Client: The target is a DUF493 domain-containing protein from Flavobacteriales.

Target sequence: MTPKENPEEFYSRFQEQLKESQEWPGPFMFKFIIRGDDQKVAKLREIFEGTDAKYKLKNSSKKTFVSVSFLATMKNPASVIDLYKKASAIEGIITL

Starting binder: MSLPEILREAKRVMRENGVSGELSSLIYDIIAEESEKTAQRFFNNLVRKLEGGFSERLKPVISQ

Co-folded model of the target and the binder:
């Protein structure tokens, strides 16, 4: 059994990095990769429904994987972290 | 890091952690299309995922 990551430490450090990286509110680019699965893409879009996100898909060369991008105006680092946490619950997702 | 350095390091880290072929090319491409600042963020998160057991999530889950 693989030890679970320490997600609280990661998100805390990530939040601090976000505070330092730009002004808030401000634009933020989310990118996710999943195995090609329309239901997982739909789950991601549902998570971002409350945002002004501009949405884009990019398939891998054999379409085994799809990159899903959201460019949205985010209020603060905590709101970014909330969306990352929700997206990370999707099985097999790669969150960048 | 500069964008060329980020991309070179991303390829190395992916290779060392079993991320190959189609997936590695996609990750490379989506990092490469971003500004240096955004690419750096994606790279940092990629490294953390791969070193924190991300590669195990990409492999079939095998009960032990």
């Amino acid at each position: 059994m693989t030890p679970k990551e320490n997600p609280e430490e990661f998100y805390s450090r990530f939040q601090e990095q976000l505070k330092e990286s730009q002004e808030w509110p401000g634009p933020f680019m989310f990118k996710f990769i999943i195995r090609g699965d329309d239901q997982k893409v739909a789950k991601l879009r549902e998570i971002f429904e409350g945002t002004d996100a501009k949405y884009k898909l990019k398939n891998s060369s054999k379409k085994t994987f799809v990159s899903v991008s959201f460019l949205a105006t985010m209020k603060n680092p905590a709101s970014v972290i909330d969306l990352y946490k929700k997206a990370s619950a999707i099985e097999g997702i790669i969150t960048l | 890091m500069s964008l060329p350095e980020i991309l070179r390091e991303a390829k190395r880290v992916m290779r060392e952690n079993g991320v190959s072929g189609e997936l590695s090319s996609l990750i490379y491409d989506i990092i490469a299309e971003e500004s240096e600042k955004t690419a750096q963020r994606f790279f940092n998160n990629l490294v953390r995922k791969l070193e924190g057991g991300f590669s195990e999530r990409l492999k079939p889950v095998i009960s032990q």

All structures and binding effects here are computed predictions, not experimental measurements.

What does arginine in place of the binder's Glu22 do?

Consultant: It is predicted to be strongly deleterious. Glu22 hydrogen-bonds to target Ser60, Thr64 and the backbone of that loop. Arginine trades these for one bond to target Ser61 and brings a positive charge near target Lys62, so the loop probably prefers an acidic partner.

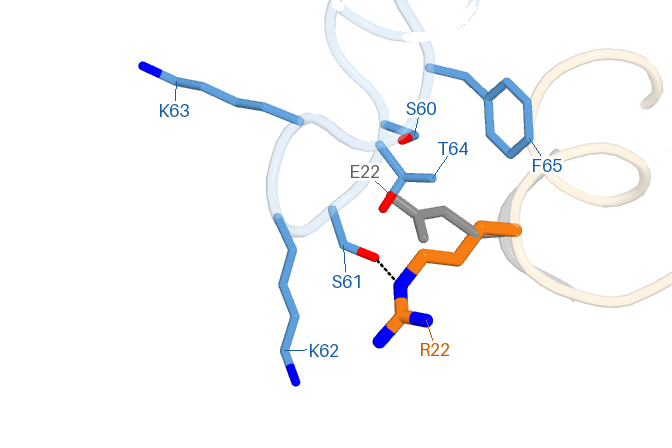
Arginine in place of Glu22 beside target Ser60 to Phe65, with the old side chain gray, the new orange and target residues blue. These views use one predicted model apiece and draw its polar contacts as dashes; the text goes by what most predictions agree on, which may be fewer bonds.

Client: And glutamine in place of Phe54?

Consultant: The prediction is beneficial, and this mutant becomes the running best. Phe54, in a binder loop, rests against target Ile94, whereas glutamine has no lasting partner. The contacts don't explain the gain.

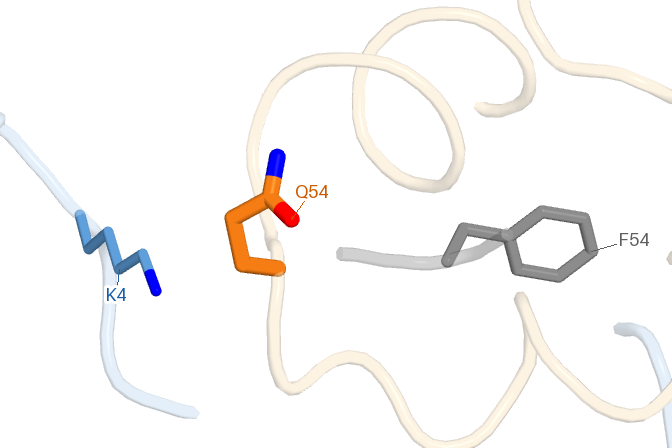
Glutamine in place of Phe54 near target Lys4, with the old binder overlaid on the new pose.

Client: Next, glutamine in place of Lys49 and leucine in place of Val61?

Consultant: The pair is predicted to be neutral and is not kept. Glutamine preserves lysine's hydrogen bonds to target Thr95. Valine only grazes target Phe65, while leucine also reaches Ile34, Arg35, Gly92 and Ile94. Binder Leu23 and Leu26 lose contact with target Ile33, perhaps offsetting that.

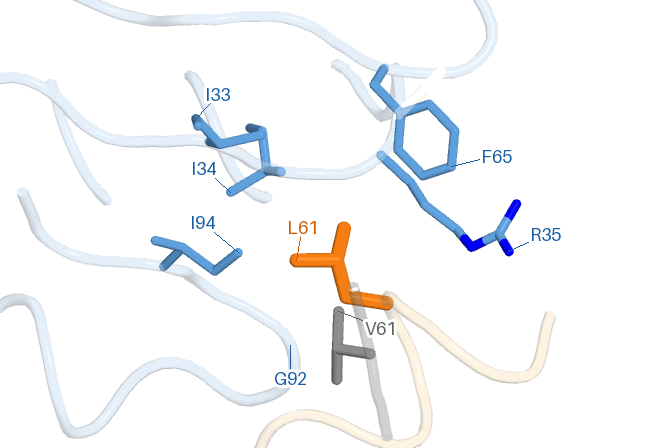
Leucine in place of Val61 among target Ile34, Arg35, Phe65 and Ile94.

Client: Those two again, plus phenylalanine in place of Leu26?

Consultant: This is predicted to be beneficial, and all three enter the running best. Since the pair alone is neutral, phenylalanine makes the difference. Like leucine, it lies against target Ile33, Phe65 and Ser67, but it adds Asn59 and Val66. A broad ring probably covers these strands better.

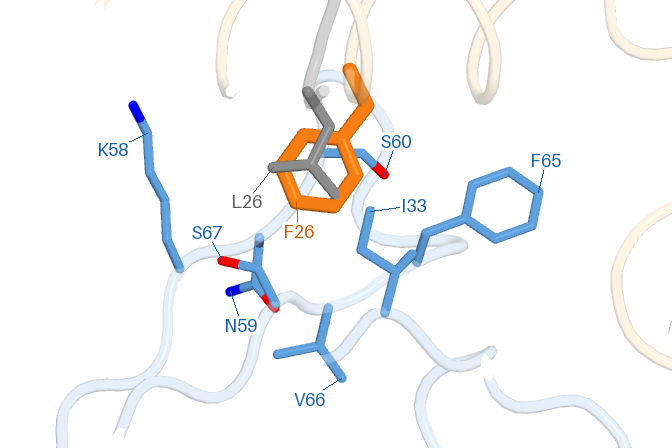
Phenylalanine in place of Leu26 against target Ile33, Asn59 and Phe65 to Ser67.

Client: What about glycine in place of Phe26 and asparagine in place of Gln64?

Consultant: They are predicted to be deleterious. Glycine gives up nearly all the ring's contacts and tends to destabilize helices, making it the likelier cause. Either amide at 64 only brushes target Arg35.

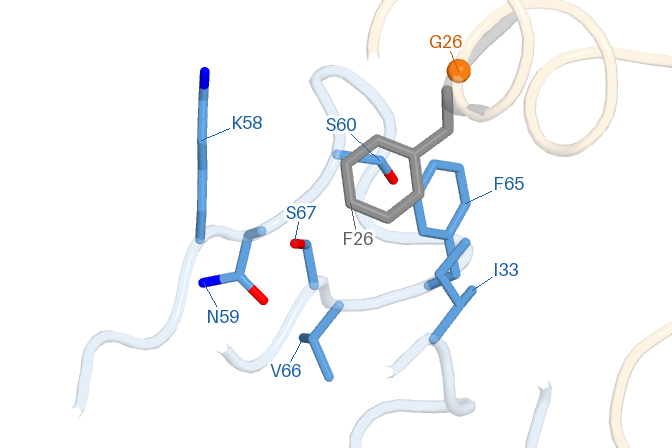
Glycine in place of Phe26 opposite target Ile33 and Phe65.

Client: Lysine in place of Leu23, with histidine in place of Phe42?

Consultant: The predicted effect is deleterious. Lysine keeps leucine's contact with target Phe65 but puts a charge beside a nonpolar ring. Phe42 spans target Met29, Lys31 and Leu96, while the smaller, more polar histidine reaches only Leu96. Either could be responsible.

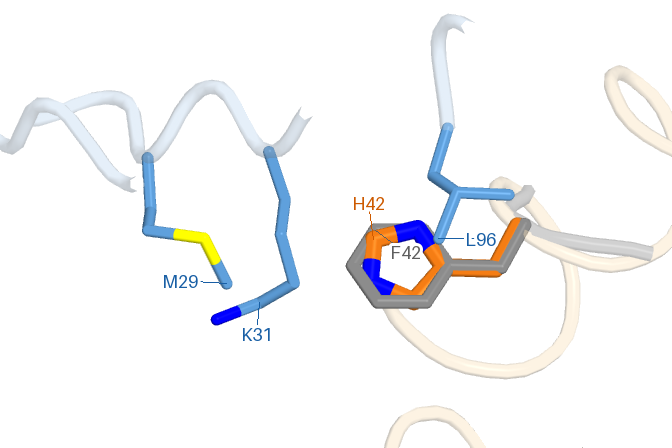
Histidine in place of Phe42 near target Met29, Lys31 and Leu96.

Client: Tryptophan in place of Phe42, and valine in place of Pro60?

Consultant: That mutant is predicted to be strongly deleterious. Tryptophan, like histidine, loses target Met29, suggesting that phenylalanine's shape matters. Binder Arg41 also loses its bond to the Met29 backbone, and valine drops proline's contact with target Gly92.

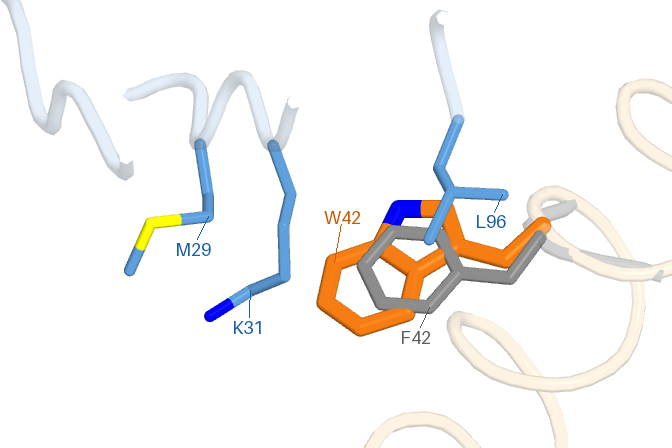
Tryptophan in place of Phe42 beside target Met29, Lys31 and Leu96.

Client: How about serine in place of Arg48 and glutamate in place of Gly53?

Consultant: Together they are predicted to be beneficial, and both join the running best. Serine keeps arginine's contact with target Phe10 and hydrogen-bonds to Glu5 and Arg13. Glycine hardly reaches the target, whereas glutamate pairs backbones with target Glu5 and touches Asn6. Engaging the target's N-terminal region probably helps, though the credit can't be divided.

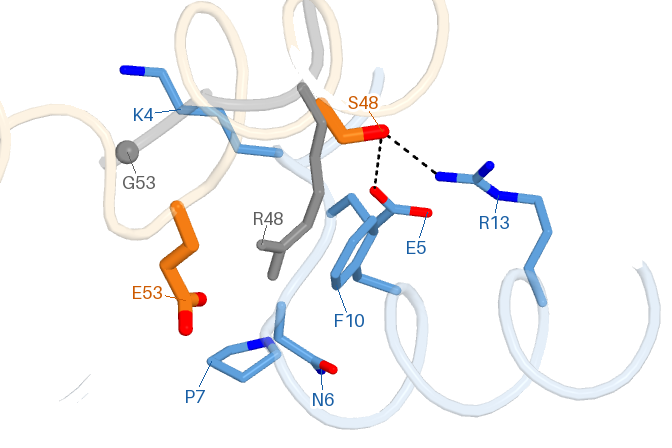
Serine in place of Arg48 and glutamate in place of Gly53 near target Glu5, Asn6, Phe10 and Arg13.

Client: Phenylalanine in place of Leu23, with lysine in place of both Glu33 and Leu46?

Consultant: A strongly deleterious effect is predicted. Phenylalanine adds target Ile33 and Ile94 to its contacts. However, Lys33 turns a salt bridge with target Lys58 into a meeting of like charges, and Lys46 sets a charge against target Ile94 and Leu96. The lysines are the likelier causes.

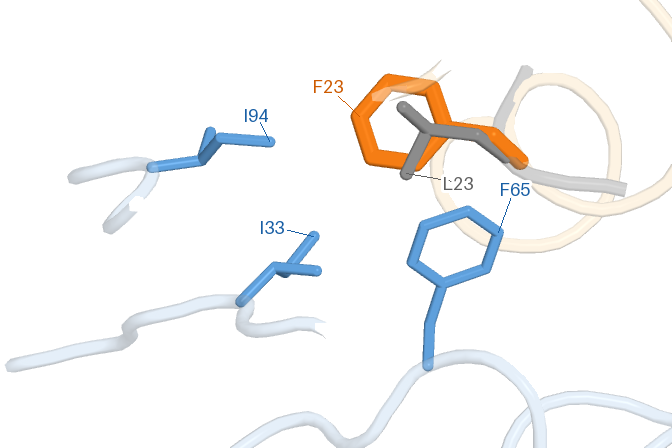
Phenylalanine in place of Leu23 among target Ile33, Phe65 and Ile94.

Client: Tryptophan in place of Arg41, glutamine in place of Asn45 and arginine in place of Ser63?

Consultant: These are predicted to be strongly deleterious. Tryptophan touches more of the target helix around Phe14 but forfeits arginine's hydrogen bonds to the target backbone at Met29 and Leu96, plausibly a costly trade. Glutamine loses target Phe10, while Arg63 gains a backbone bond to target Arg35.

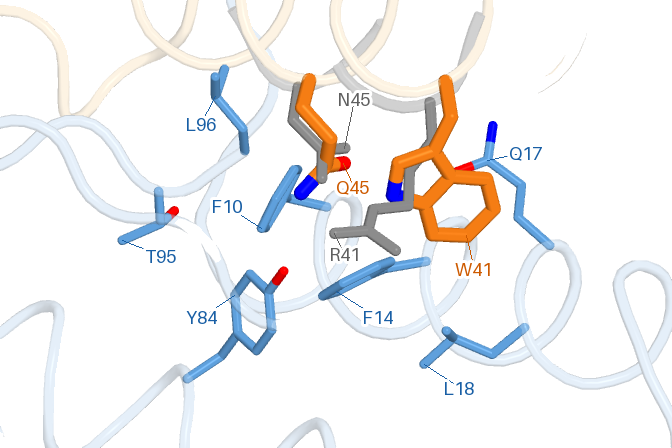
Tryptophan in place of Arg41 and glutamine in place of Asn45 near target Phe10, Phe14 and Leu96.

Client: Tyrosine in place of Leu46, leucine in place of Gln49 and valine in place of Pro60?

Consultant: The combination is predicted to be deleterious. Tyrosine adds target Leu96, but leucine's side chain cannot make glutamine's hydrogen bonds to target Thr95, and valine loses proline's contacts with target Arg35 and Glu91. Either loss could matter.

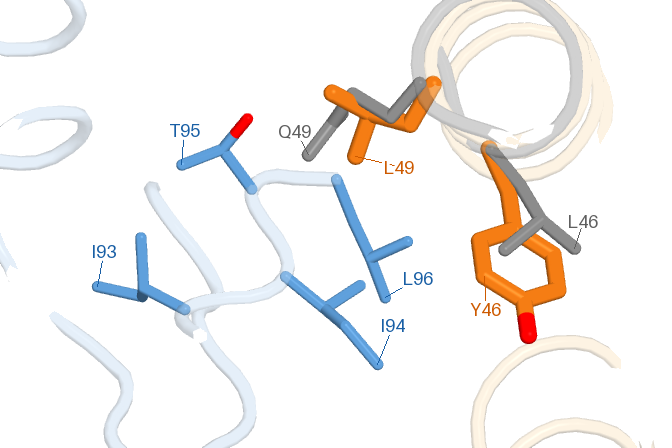
Leucine in place of Gln49 and tyrosine in place of Leu46 beside target Ile93 to Leu96.

Client: Alanine in place of Glu34?

Consultant: It is predicted to be neutral and is not adopted. This loop glutamate only skims target Met29 and Lys31, so alanine probably has little to lose.

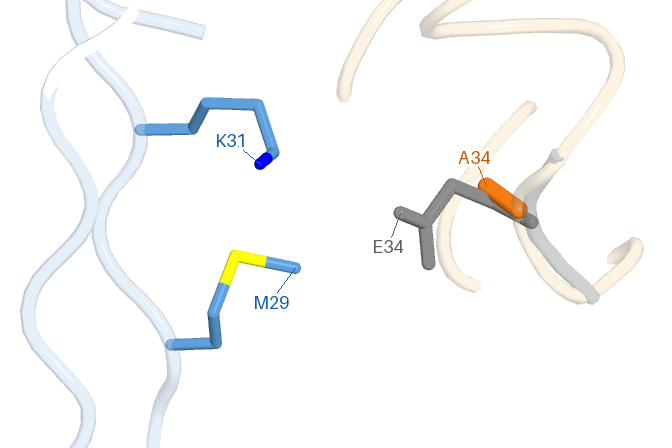
Alanine in place of Glu34 near target Met29 and Lys31.

Client: Isoleucine in place of Leu61?

Consultant: The prediction is neutral, so leucine stays. Both nestle among target Ile34, Phe65, Gly92 and Ile94, a largely nonpolar patch that seems to accept either shape.

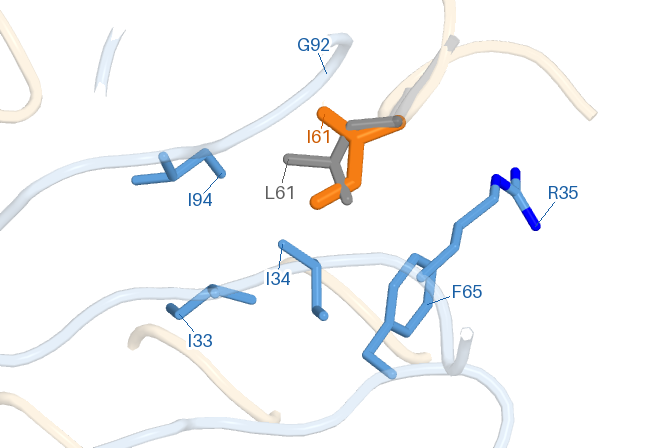
Isoleucine in place of Leu61 among target Ile34, Phe65, Gly92 and Ile94.

Client: Glutamine in place of Asn44?

Consultant: This is predicted to be neutral, and asparagine remains. The longer amide turns a glancing contact with target Gln17 into a hydrogen bond, but binder Asn45 loses target Phe14, possibly cancelling the gain.

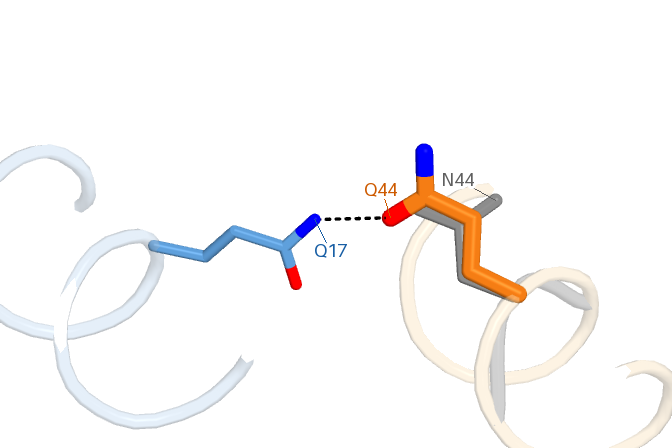
Glutamine in place of Asn44 beside target Gln17.

Client: Glutamate in place of Phe26, asparagine in place of Pro60 and tyrosine in place of Gln64?

Consultant: The mutant is predicted to be deleterious. Glutamate forms a salt bridge with target Lys58 but abandons most of the surface the ring covers, probably a poor exchange. Asparagine also loses target Glu91, and tyrosine loses target Arg35.

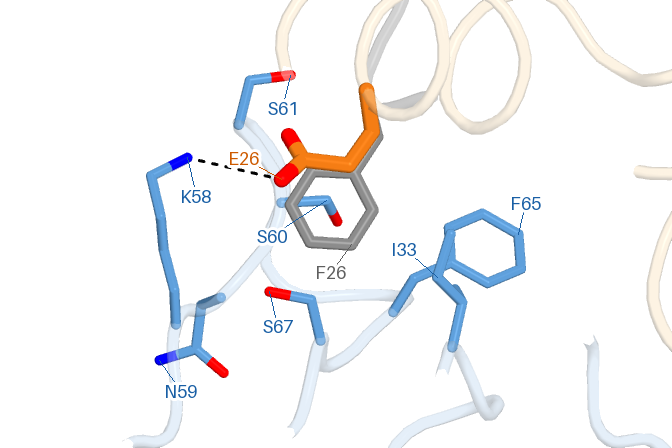
Glutamate in place of Phe26 near target Ile33, Lys58 and Phe65.

Client: Methionine in place of Arg41, threonine in place of Leu61 and tyrosine in place of Gln64?

Consultant: Their predicted effect is deleterious. Methionine keeps target Phe14 and Phe28 but, like tryptophan, lacks arginine's bonds to the target backbone. The smaller, polar threonine loses target Ile34 and Ile94, and tyrosine again leaves target Arg35. No single cause is isolated.

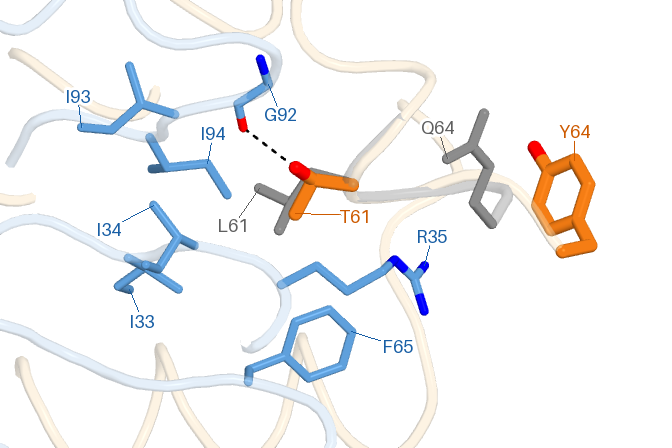
Threonine in place of Leu61 and tyrosine in place of Gln64 near target Ile34, Arg35 and Ile94.

Client: Arginine in place of Ser48, proline in place of Glu53 and valine in place of Leu61?

Consultant: These are predicted to be deleterious. Arginine gains a salt bridge with target Glu5 but faces the like charge of Arg13. Proline, lacking a backbone NH, loses the backbone bond to that glutamate. Valine retains most of leucine's contacts, so the first two seem likelier causes.

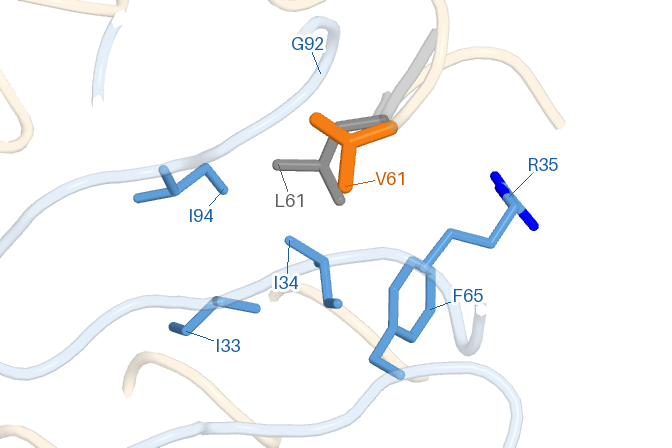
Valine in place of Leu61 among target Ile34, Phe65 and Ile94.

Client: Glutamine in place of both Asn45 and Pro60, with lysine in place of Glu53?

Consultant: The prediction is deleterious. Gln45 retains target Phe10, Phe14 and Leu96, and lysine keeps the backbone bond to target Glu5. Gln60 loses both of proline's partners and binder Ser48 loses its bond to target Glu5, which may account for it.

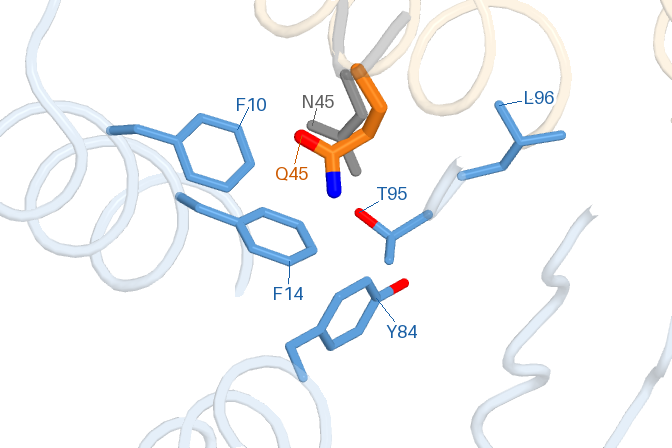
Glutamine in place of Asn45 near target Phe10, Phe14 and Leu96.

Client: Arginine in place of Lys37?

Consultant: It is predicted to be neutral, so lysine stays. Both donate a hydrogen bond to the backbone of target Ser21, which apparently accepts either.

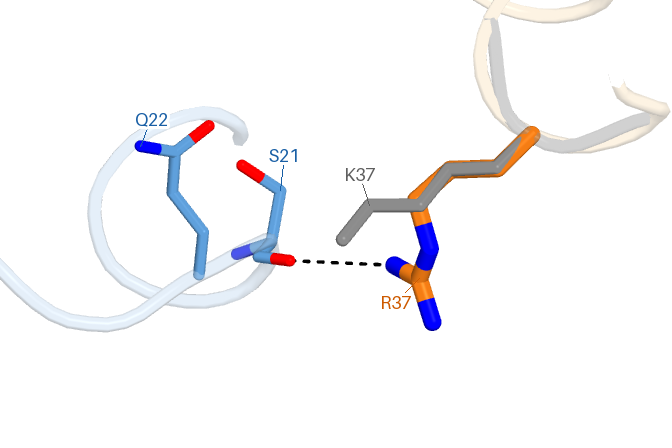
Arginine in place of Lys37 beside target Ser21 and Gln22.

Client: Which design is best overall?

Consultant: The one carrying Phe26, Ser48, Gln49, Glu53, Gln54 and Leu61, which is predicted to be far better than the start.

Final binder: MSLPEILREAKRVMRENGVSGELSSFIYDIIAEESEKTAQRFFNNLVSQLEGEQSERLKPLISQ

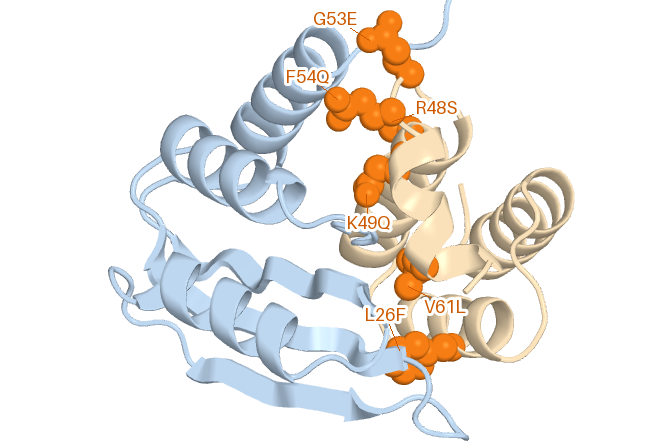
The final complex, with the target pale blue, the binder pale orange and the substituted side chains as orange spheres.

Client: What does this target want from a binder?

Consultant: The predictions favor glutamate at 22 for the target loop around Lys62, phenylalanine at 26 over the target's strands, glutamine over phenylalanine at 54, and leucine or isoleucine at 61.

With less certainty, because these substitutions come in groups, they favor phenylalanine at 42, arginine at 41 to bond with the target backbone, a hydrogen-bonding side chain at 49 for target Thr95, and proline at 60. Serine at 48 and glutamate at 53 together suit the target's N-terminal region.

They disfavor positive charge facing target Lys62 and probably Lys58, losing the ring at 26, and charged or polar side chains on the nonpolar patches around target Phe65, Ile94 and Leu96. Extra contacts alone do not ensure a predicted gain.